The target was small ribosomal subunit protein eS4.

Target sequence: MVKNHLKRIAAPKTWLIGRKESKFITRPMPGPHALKHAIALSVALREVLKVAKSAKEAKKIIQHKDVFVDKRKRTDVKYPVGIMDIVEFPQLEEQYRILLDRKGRLIAVKADIKEAGTKLARIESKTKTDGGKTQLNLFDGRNITVDKDTYKTGDTIQLSLPDQKILNHFKFEKGALLLLVGGKHSGMIATIEDISQKKIVIKAAKDQKLETLKNHVFVVGKDKPALESIKKLA

Starting minibinder: DEEMRRLRRLIMRIMRILEEVRREGEEDPDSYNEYFEQMVLKRLIEVLERAIEESEGDTSWYRRQLRRYRRMLRRLERRMRQ

Predicted complex (target, then binder):
Amino acid sequence: MVKNHLKRIAAPKTWLIGRKESKFITRPMPGPHALKHAIALSVALREVLKVAKSAKEAKKIIQHKDVFVDKRKRTDVKYPVGIMDIVEFPQLEEQYRILLDRKGRLIAVKADIKEAGTKLARIESKTKTDGGKTQLNLFDGRNITVDKDTYKTGDTIQLSLPDQKILNHFKFEKGALLLLVGGKHSGMIATIEDISQKKIVIKAAKDQKLETLKNHVFVVGKDKPALESIKKLA
Amino acid sequence: DEEMRRLRRLIMRIMRILEEVRREGEEDPDSYNEYFEQMVLKRLIEVLERAIEESEGDTSWYRRQLRRYRRMLRRLERRMRQ
Repeated sequence: MVKNHLKRIAAPKTWLIGRKESKFITRPMPGPHALKHAIALSVALREVLKVAKSAKEAKKIIQHKDVFVDKRKRTDVKYPVGIMDIVEFPQLEEQYRILLDRKGRLIAVKADIKEAGTKLARIESKTKTDGGKTQLNLFDGRNITVDKDTYKTGDTIQLSLPDQKILNHFKFEKGALLLLVGGKHSGMIATIEDISQKKIVIKAAKDQKLETLKNHVFVVGKDKPALESIKKLA
Repeated sequence: DEEMRRLRRLIMRIMRILEEVRREGEEDPDSYNEYFEQMVLKRLIEVLERAIEESEGDTSWYRRQLRRYRRMLRRLERRMRQ
């Protein structure tokens, strides 16, 4: 039997944080987020929520102070955390949504307790399943099967947590409200002005118009953000 | 009423967590997490303020605790700036 030689895949550069002697990146475990869009839970506590200064302190919080991600307790320091996730400290009734700042860095925005039971998820692809049902494959790696395929790739659904029921559907269309999640203007809130085959024209605050790629946008509402934590990004 | 009972239970729980965090730091100074203590203190103050706002009765106990924890938070934040 021939042994396979696997080269270690380098972590995405967008995750390189901290001093040189603390440049170790805790690799997230396989999970709902793709590697390039997620960080380990211990890194989120240190670098995004800033409630621990070391990996040792973050591990103690995760293992002893009850940390929930998307309404489920997580005890693995490598659990993946990414955009739209809810990180909770239930003993304190404190909850944060993971979003982006204008520099494209992950940030934590305080959310109220009513909002912490839901998240938005962009539909990345669809798969037919047995029995004529459709599987929606979502931005965060979740899969949801629906009986009636009224959904399109690029649309956003609002889910309950942890049970994953579809609460709302926001279509990718002119007038939709966006969070930019890729490209030069990551973290910006904008509105779809016009749609072409590969690109869209968006309108930001102060009537600034920009062109971007369809995969760089995340529909977050129609006339207003679906979530108050997203409204705070302005 | 039910909201006030919930707020009282939450205040007591957060106070116990604060005591635990401080005790852990006293027993093992290398494990002291001032950032987590700051988070716990800020939350406790917020819940006490909510309890004062929601109460229709005597708030003197809540106000005494609020003054105590505000003072504690100010001292902690001064230490953290050094």

All structures and outcomes here were computed, and none was tested experimentally.

The first variant made two binder edits, Tyr35Met and Arg43Tyr. Tyr35 had rested against target Val51, while Arg43 had formed a salt bridge with target Glu94 and hydrogen bonds to the target backbone at Leu92 and Glu93. The predicted loss was large, and no reliable complex emerged. Removing arginine's polar network was a plausible cause, though neither edit was tested alone.

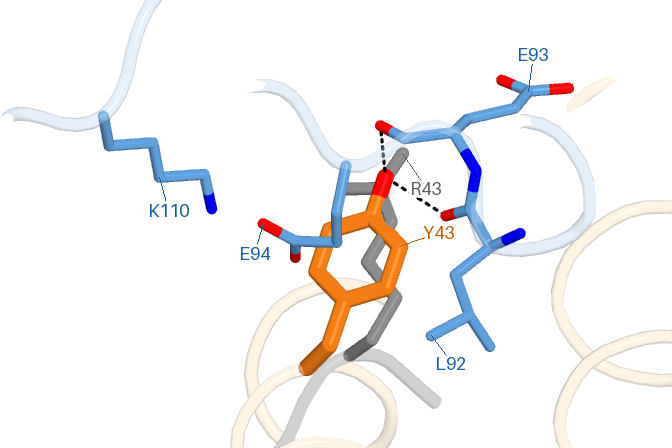
Arg43Tyr near target Leu92, Glu93 and Glu94, with the old side chain gray, the new one orange and target residues blue. In every panel, a dashed line is a polar contact in that particular model; some don't hold up in repeat predictions, and the text doesn't count them.

With the start still the baseline, Arg13Gln and Glu24Gln replaced a hydrogen-bond donor to target Gln91's backbone and a salt-bridge partner of target Lys65. Predicted binding was weaker. Gln13 kept arginine's contacts but Gln24 only grazed the lysine, suggesting that the lost charge pair mattered.

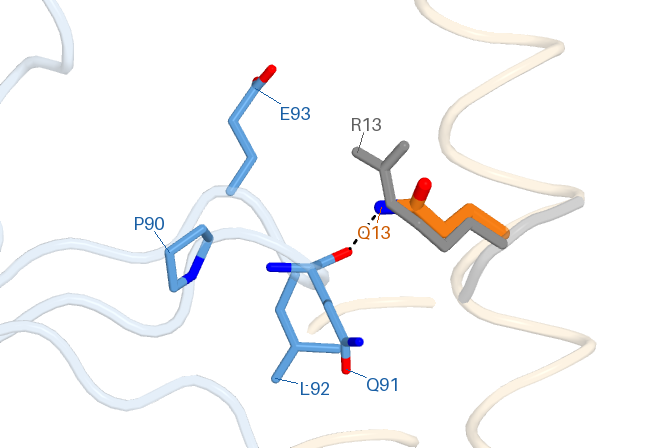
Arg13Gln beside target Gln91.

Ile14Tyr and Val40Asn changed two side chains that lay against target Leu92. This variant was predicted to bind far worse and could not be placed with confidence. A bulky ring and a polar amide together probably disrupted the greasy surface covering that leucine.

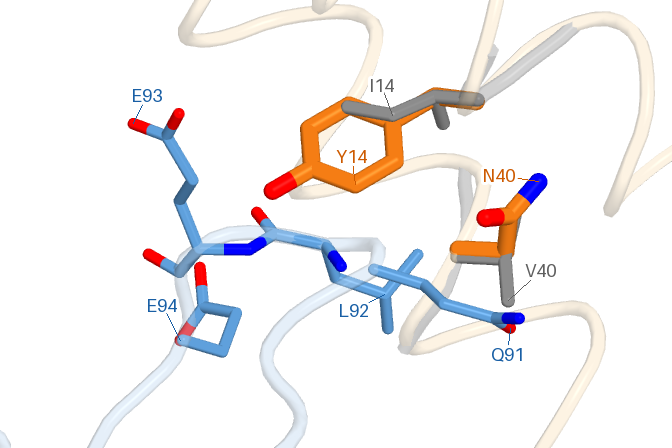
Ile14Tyr and Val40Asn, overlaid on the baseline's pose, around target Leu92.

Next came Ile17Leu, Ser31Asp and Tyr35Pro. Ile17 had touched target Gln91 and Leu92, Ser31 had grazed target Lys60, and Tyr35 had met target Val51. The result was a predicted gain, and all three edits entered the baseline. Leu17 additionally reached target Lys65, Asp31 in the loop paired with target Lys56 and Lys60, and Pro35 lay along target Val51, Ala52 and Lys53. Charge complementarity and a closer fit may both have contributed.

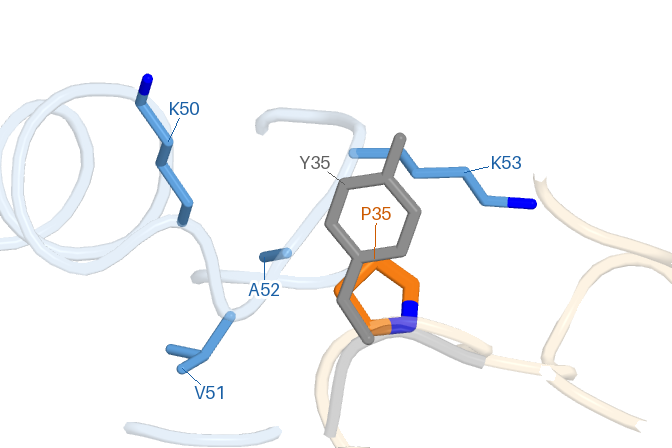
Tyr35Pro beside target Val51, Ala52 and Lys53.

Arg6Lys altered a partner of target Glu93, while Phe36Tyr altered a ring seated against target Ile61, Lys65 and Phe89. Predicted binding was essentially unchanged, so the baseline stayed. Lys6 made no lasting contact and Tyr36 lost target Phe89, suggesting that both interactions were dispensable.

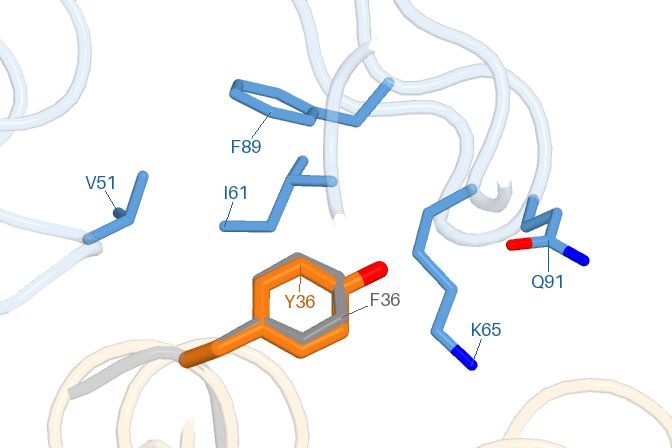
Phe36Tyr among target Ile61, Lys65 and Phe89.

Asp30Tyr, Met39Ile and Glu46Trp followed. Asp30 had skimmed target Glu57, Met39 had nestled among target Val51, Phe89, Leu92 and Tyr96, and Glu46 had paired with target Lys110. The edits were predicted to weaken binding greatly. Neither new ring found a steady partner, and Ile39 scarcely reached the hydrophobic patch. Its shorter, branched shape may have been costly, as may the missing salt bridge.

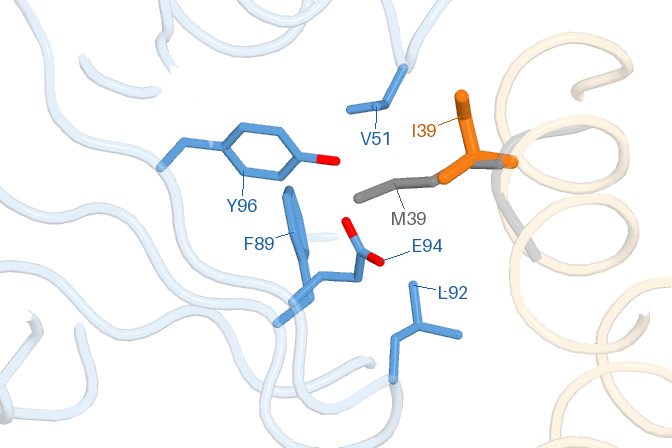
Met39Ile facing target Val51, Phe89, Leu92 and Tyr96.

Another variant combined Leu17Val, Phe36Tyr and Arg43Gln, changing two residues that touched target Lys65 and the one paired with target Glu94. It was predicted to bind worse. Val17 fell short of the lysine, Tyr36 lost its backbone hydrogen bond to target Val51, and Gln43 kept its hydrogen bonds but not the salt bridge. Since Phe36Tyr had been tolerated earlier, the other two edits were likelier causes.

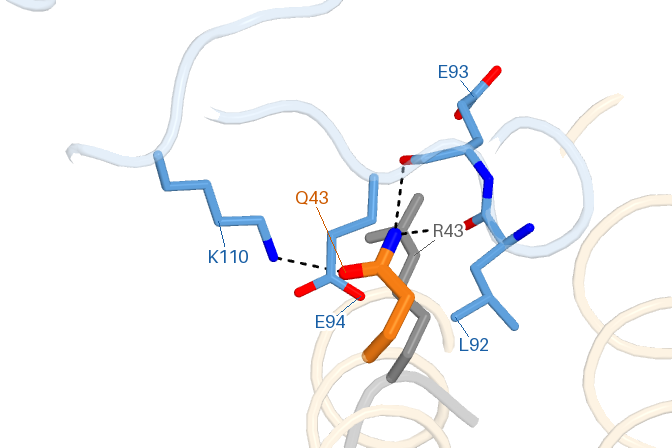
Arg43Gln near target Glu94 and Lys110.

Ile14Leu, Glu20Ile and Tyr32His replaced, respectively, a contact with target Leu92, a salt bridge to target Lys65, and faint contacts with target Lys53 and Glu57. A predicted loss followed. Leu14 still met the leucine and His32 gained a backbone hydrogen bond, but Ile20 had no stable partner. The missing charge was one likely cause, although binder Arg13 also lost its hydrogen bond to target Gln91.

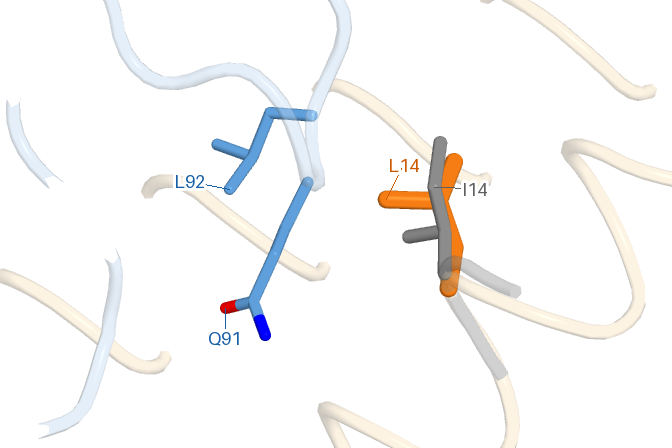
Ile14Leu beside target Gln91 and Leu92.

At the start of the binder's second helix, Glu34Asp and Pro35Asn changed a residue brushing target Lys53 and another lying along target Val51 to Lys53. Predicted binding held about level, and neither edit was kept. Asp34 formed a salt bridge with the lysine, perhaps offsetting lost contacts with target Ala52 and Phe89 and a lost backbone hydrogen bond.

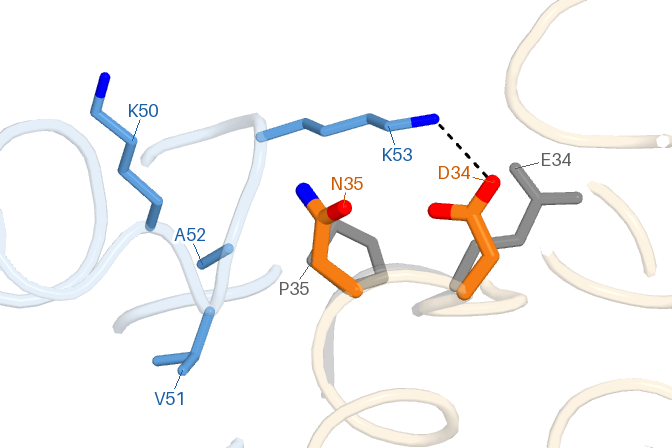
Pro35Asn and Glu34Asp along target Val51, Ala52 and Lys53.

Arg6Thr, Ile14Leu and Phe36Met revisited the partners of target Glu93, target Leu92 and the surface around target Ile61. Predicted binding weakened. Thr6 lost the salt bridge, Leu14 kept its contact, and Met36 touched the target only lightly. Losing the ring probably hurt, but Leu14 remained suspect: both variants carrying it lost binder Arg13's hydrogen bond.

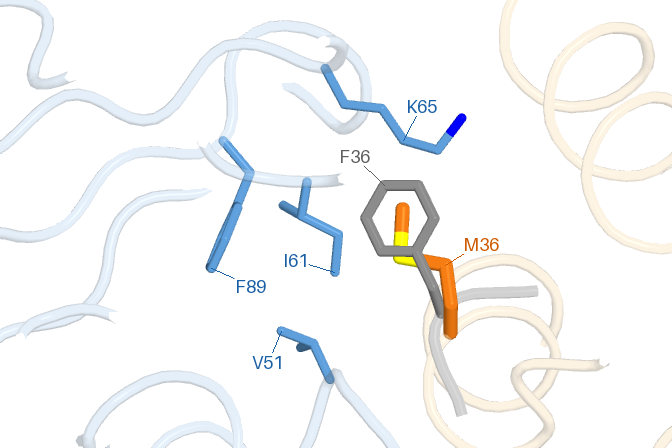
Phe36Met among target Val51, Ile61, Lys65 and Phe89.

Met39Phe alone changed the residue facing target Val51, Phe89, Leu92 and Tyr96. It was predicted to strengthen binding and joined the baseline. Phe39 touched the same four residues, so the likely benefit was fit, with a broad, rigid ring covering the patch better than flexible methionine or shorter isoleucine.

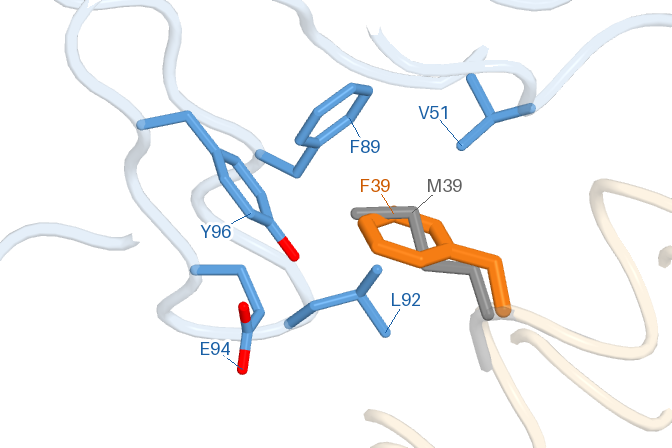
Met39Phe facing target Val51, Phe89, Leu92 and Tyr96.

In the binder's loop, Asp30Glu and Tyr32Ser replaced a residue skimming target Lys56 and Glu57 and one whose backbone bonded to target Lys53. There was no clear predicted change, and the baseline stood. Glu30 remained peripheral, while Ser32 kept the backbone hydrogen bond and added another to the same lysine. The tyrosine ring apparently contributed little.

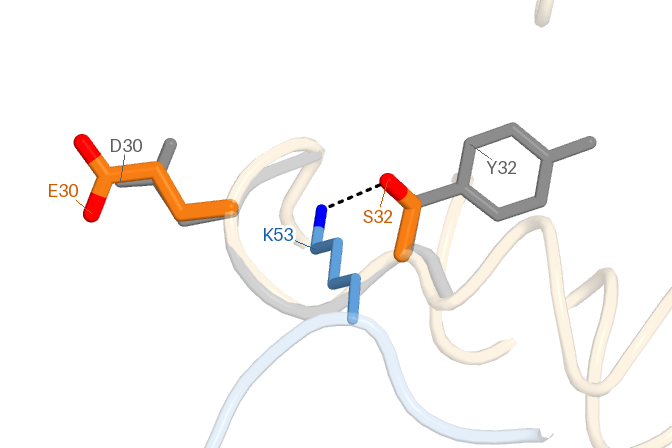
Tyr32Ser and Asp30Glu near target Lys53.

Leu17Arg, Glu20Asp and Glu34Arg came next. Leu17 had touched target Lys65, Gln91 and Leu92, Glu20 had paired with that lysine, and Glu34 had brushed target Lys53. The variant was predicted to bind worse. Arg17 traded its packing for a salt bridge to target Asp66, Asp20 and Arg34 made no steady contacts, and binder Glu24 also let go of target Lys65. One new charge pair probably could not repay those losses.

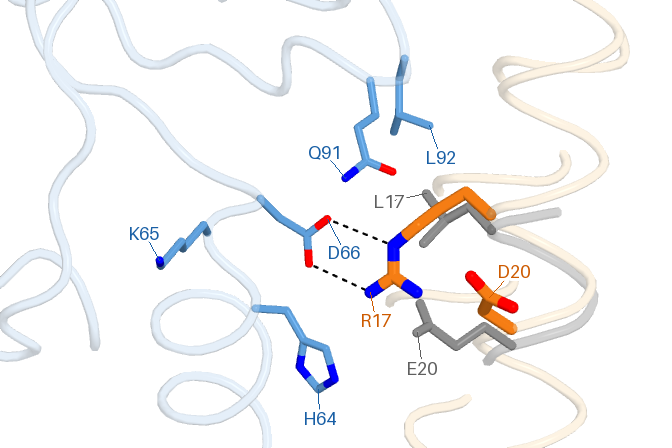
Leu17Arg and Glu20Asp near target Lys65, Asp66 and Leu92.

Tyr32Ser returned alongside Asn33Leu. Tyr32 had bonded through its backbone to target Lys53, while Asn33 had touched target Glu57 and hydrogen-bonded to the target backbone at Val51 and Lys53. Predicted binding was stronger, and both edits were carried forward. Both backbones now bonded to target Glu57, Leu33 lay against target Glu57, Lys60 and Ile61, and binder Asp28 took over Asp31's salt bridge to target Lys60. Because Ser32 had appeared in a neutral variant, leucine's nonpolar packing was the likelier cause, though it was never tested alone.

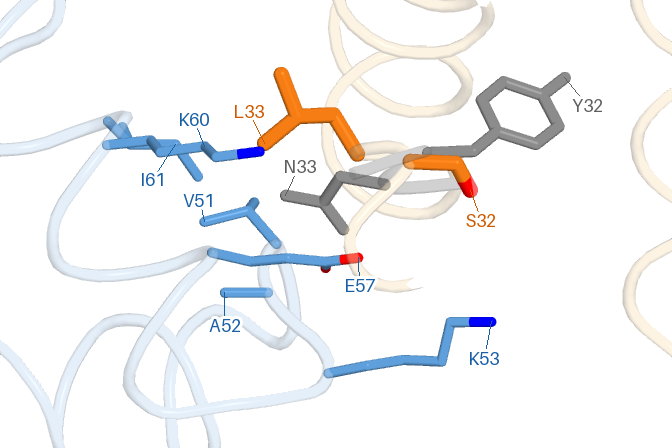
Asn33Leu and Tyr32Ser near target Glu57, Lys60 and Ile61.

Leu17Ile restored the starting residue at a position touching target Gln91 and Leu92. Predicted binding stayed about the same, and Leu17 was retained. Ile17 met the same partners, suggesting that either isomer suited the site.

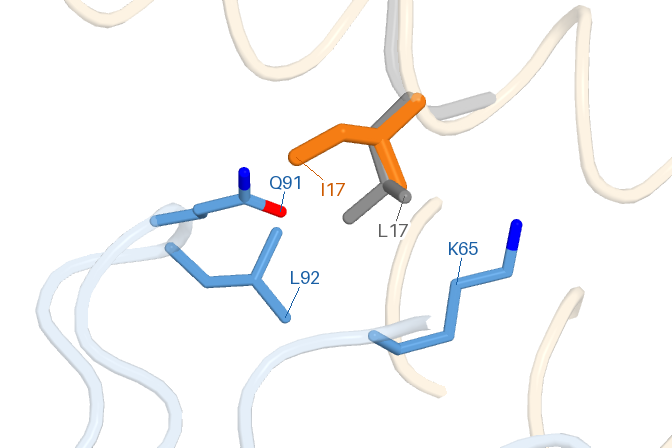
Leu17Ile beside target Gln91 and Leu92.

The best design carried Ile17Leu, Ser31Asp, Tyr32Ser, Asn33Leu, Tyr35Pro and Met39Phe, and was predicted to bind far better than the start.

Final sequence: DEEMRRLRRLIMRIMRLLEEVRREGEEDPDDSLEPFEQFVLKRLIEVLERAIEESEGDTSWYRRQLRRYRRMLRRLERRMRQ

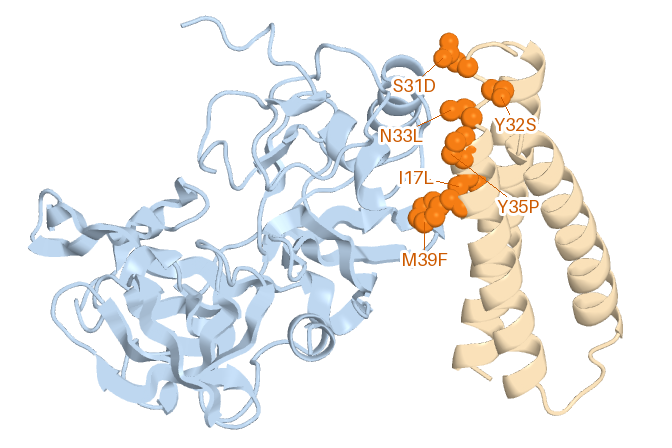
The final complex, with the target pale blue, the binder pale orange and side chains that differ from the start as orange spheres.

Overall, the predictions favored a hydrophobic center on the binder: phenylalanine at 39 against target Val51, Phe89, Leu92 and Tyr96, an aromatic ring at 36, and Ile14, Val40 and leucine or isoleucine at 17 around target Leu92. Leu33 and Pro35 extended this surface, though each arrived with other edits. At the rim, they favored acidic binder residues facing the target's lysines, notably Glu20, Glu24 and Asp31, together with Arg43 opposite target Glu94. Binder positions 6 and 32 appeared more forgiving. The changes to avoid, judging from combined edits, were shortening the hydrophobic side chains, putting bulky or polar groups at 14 and 40, and giving up the salt bridges to target Lys65 and Glu94.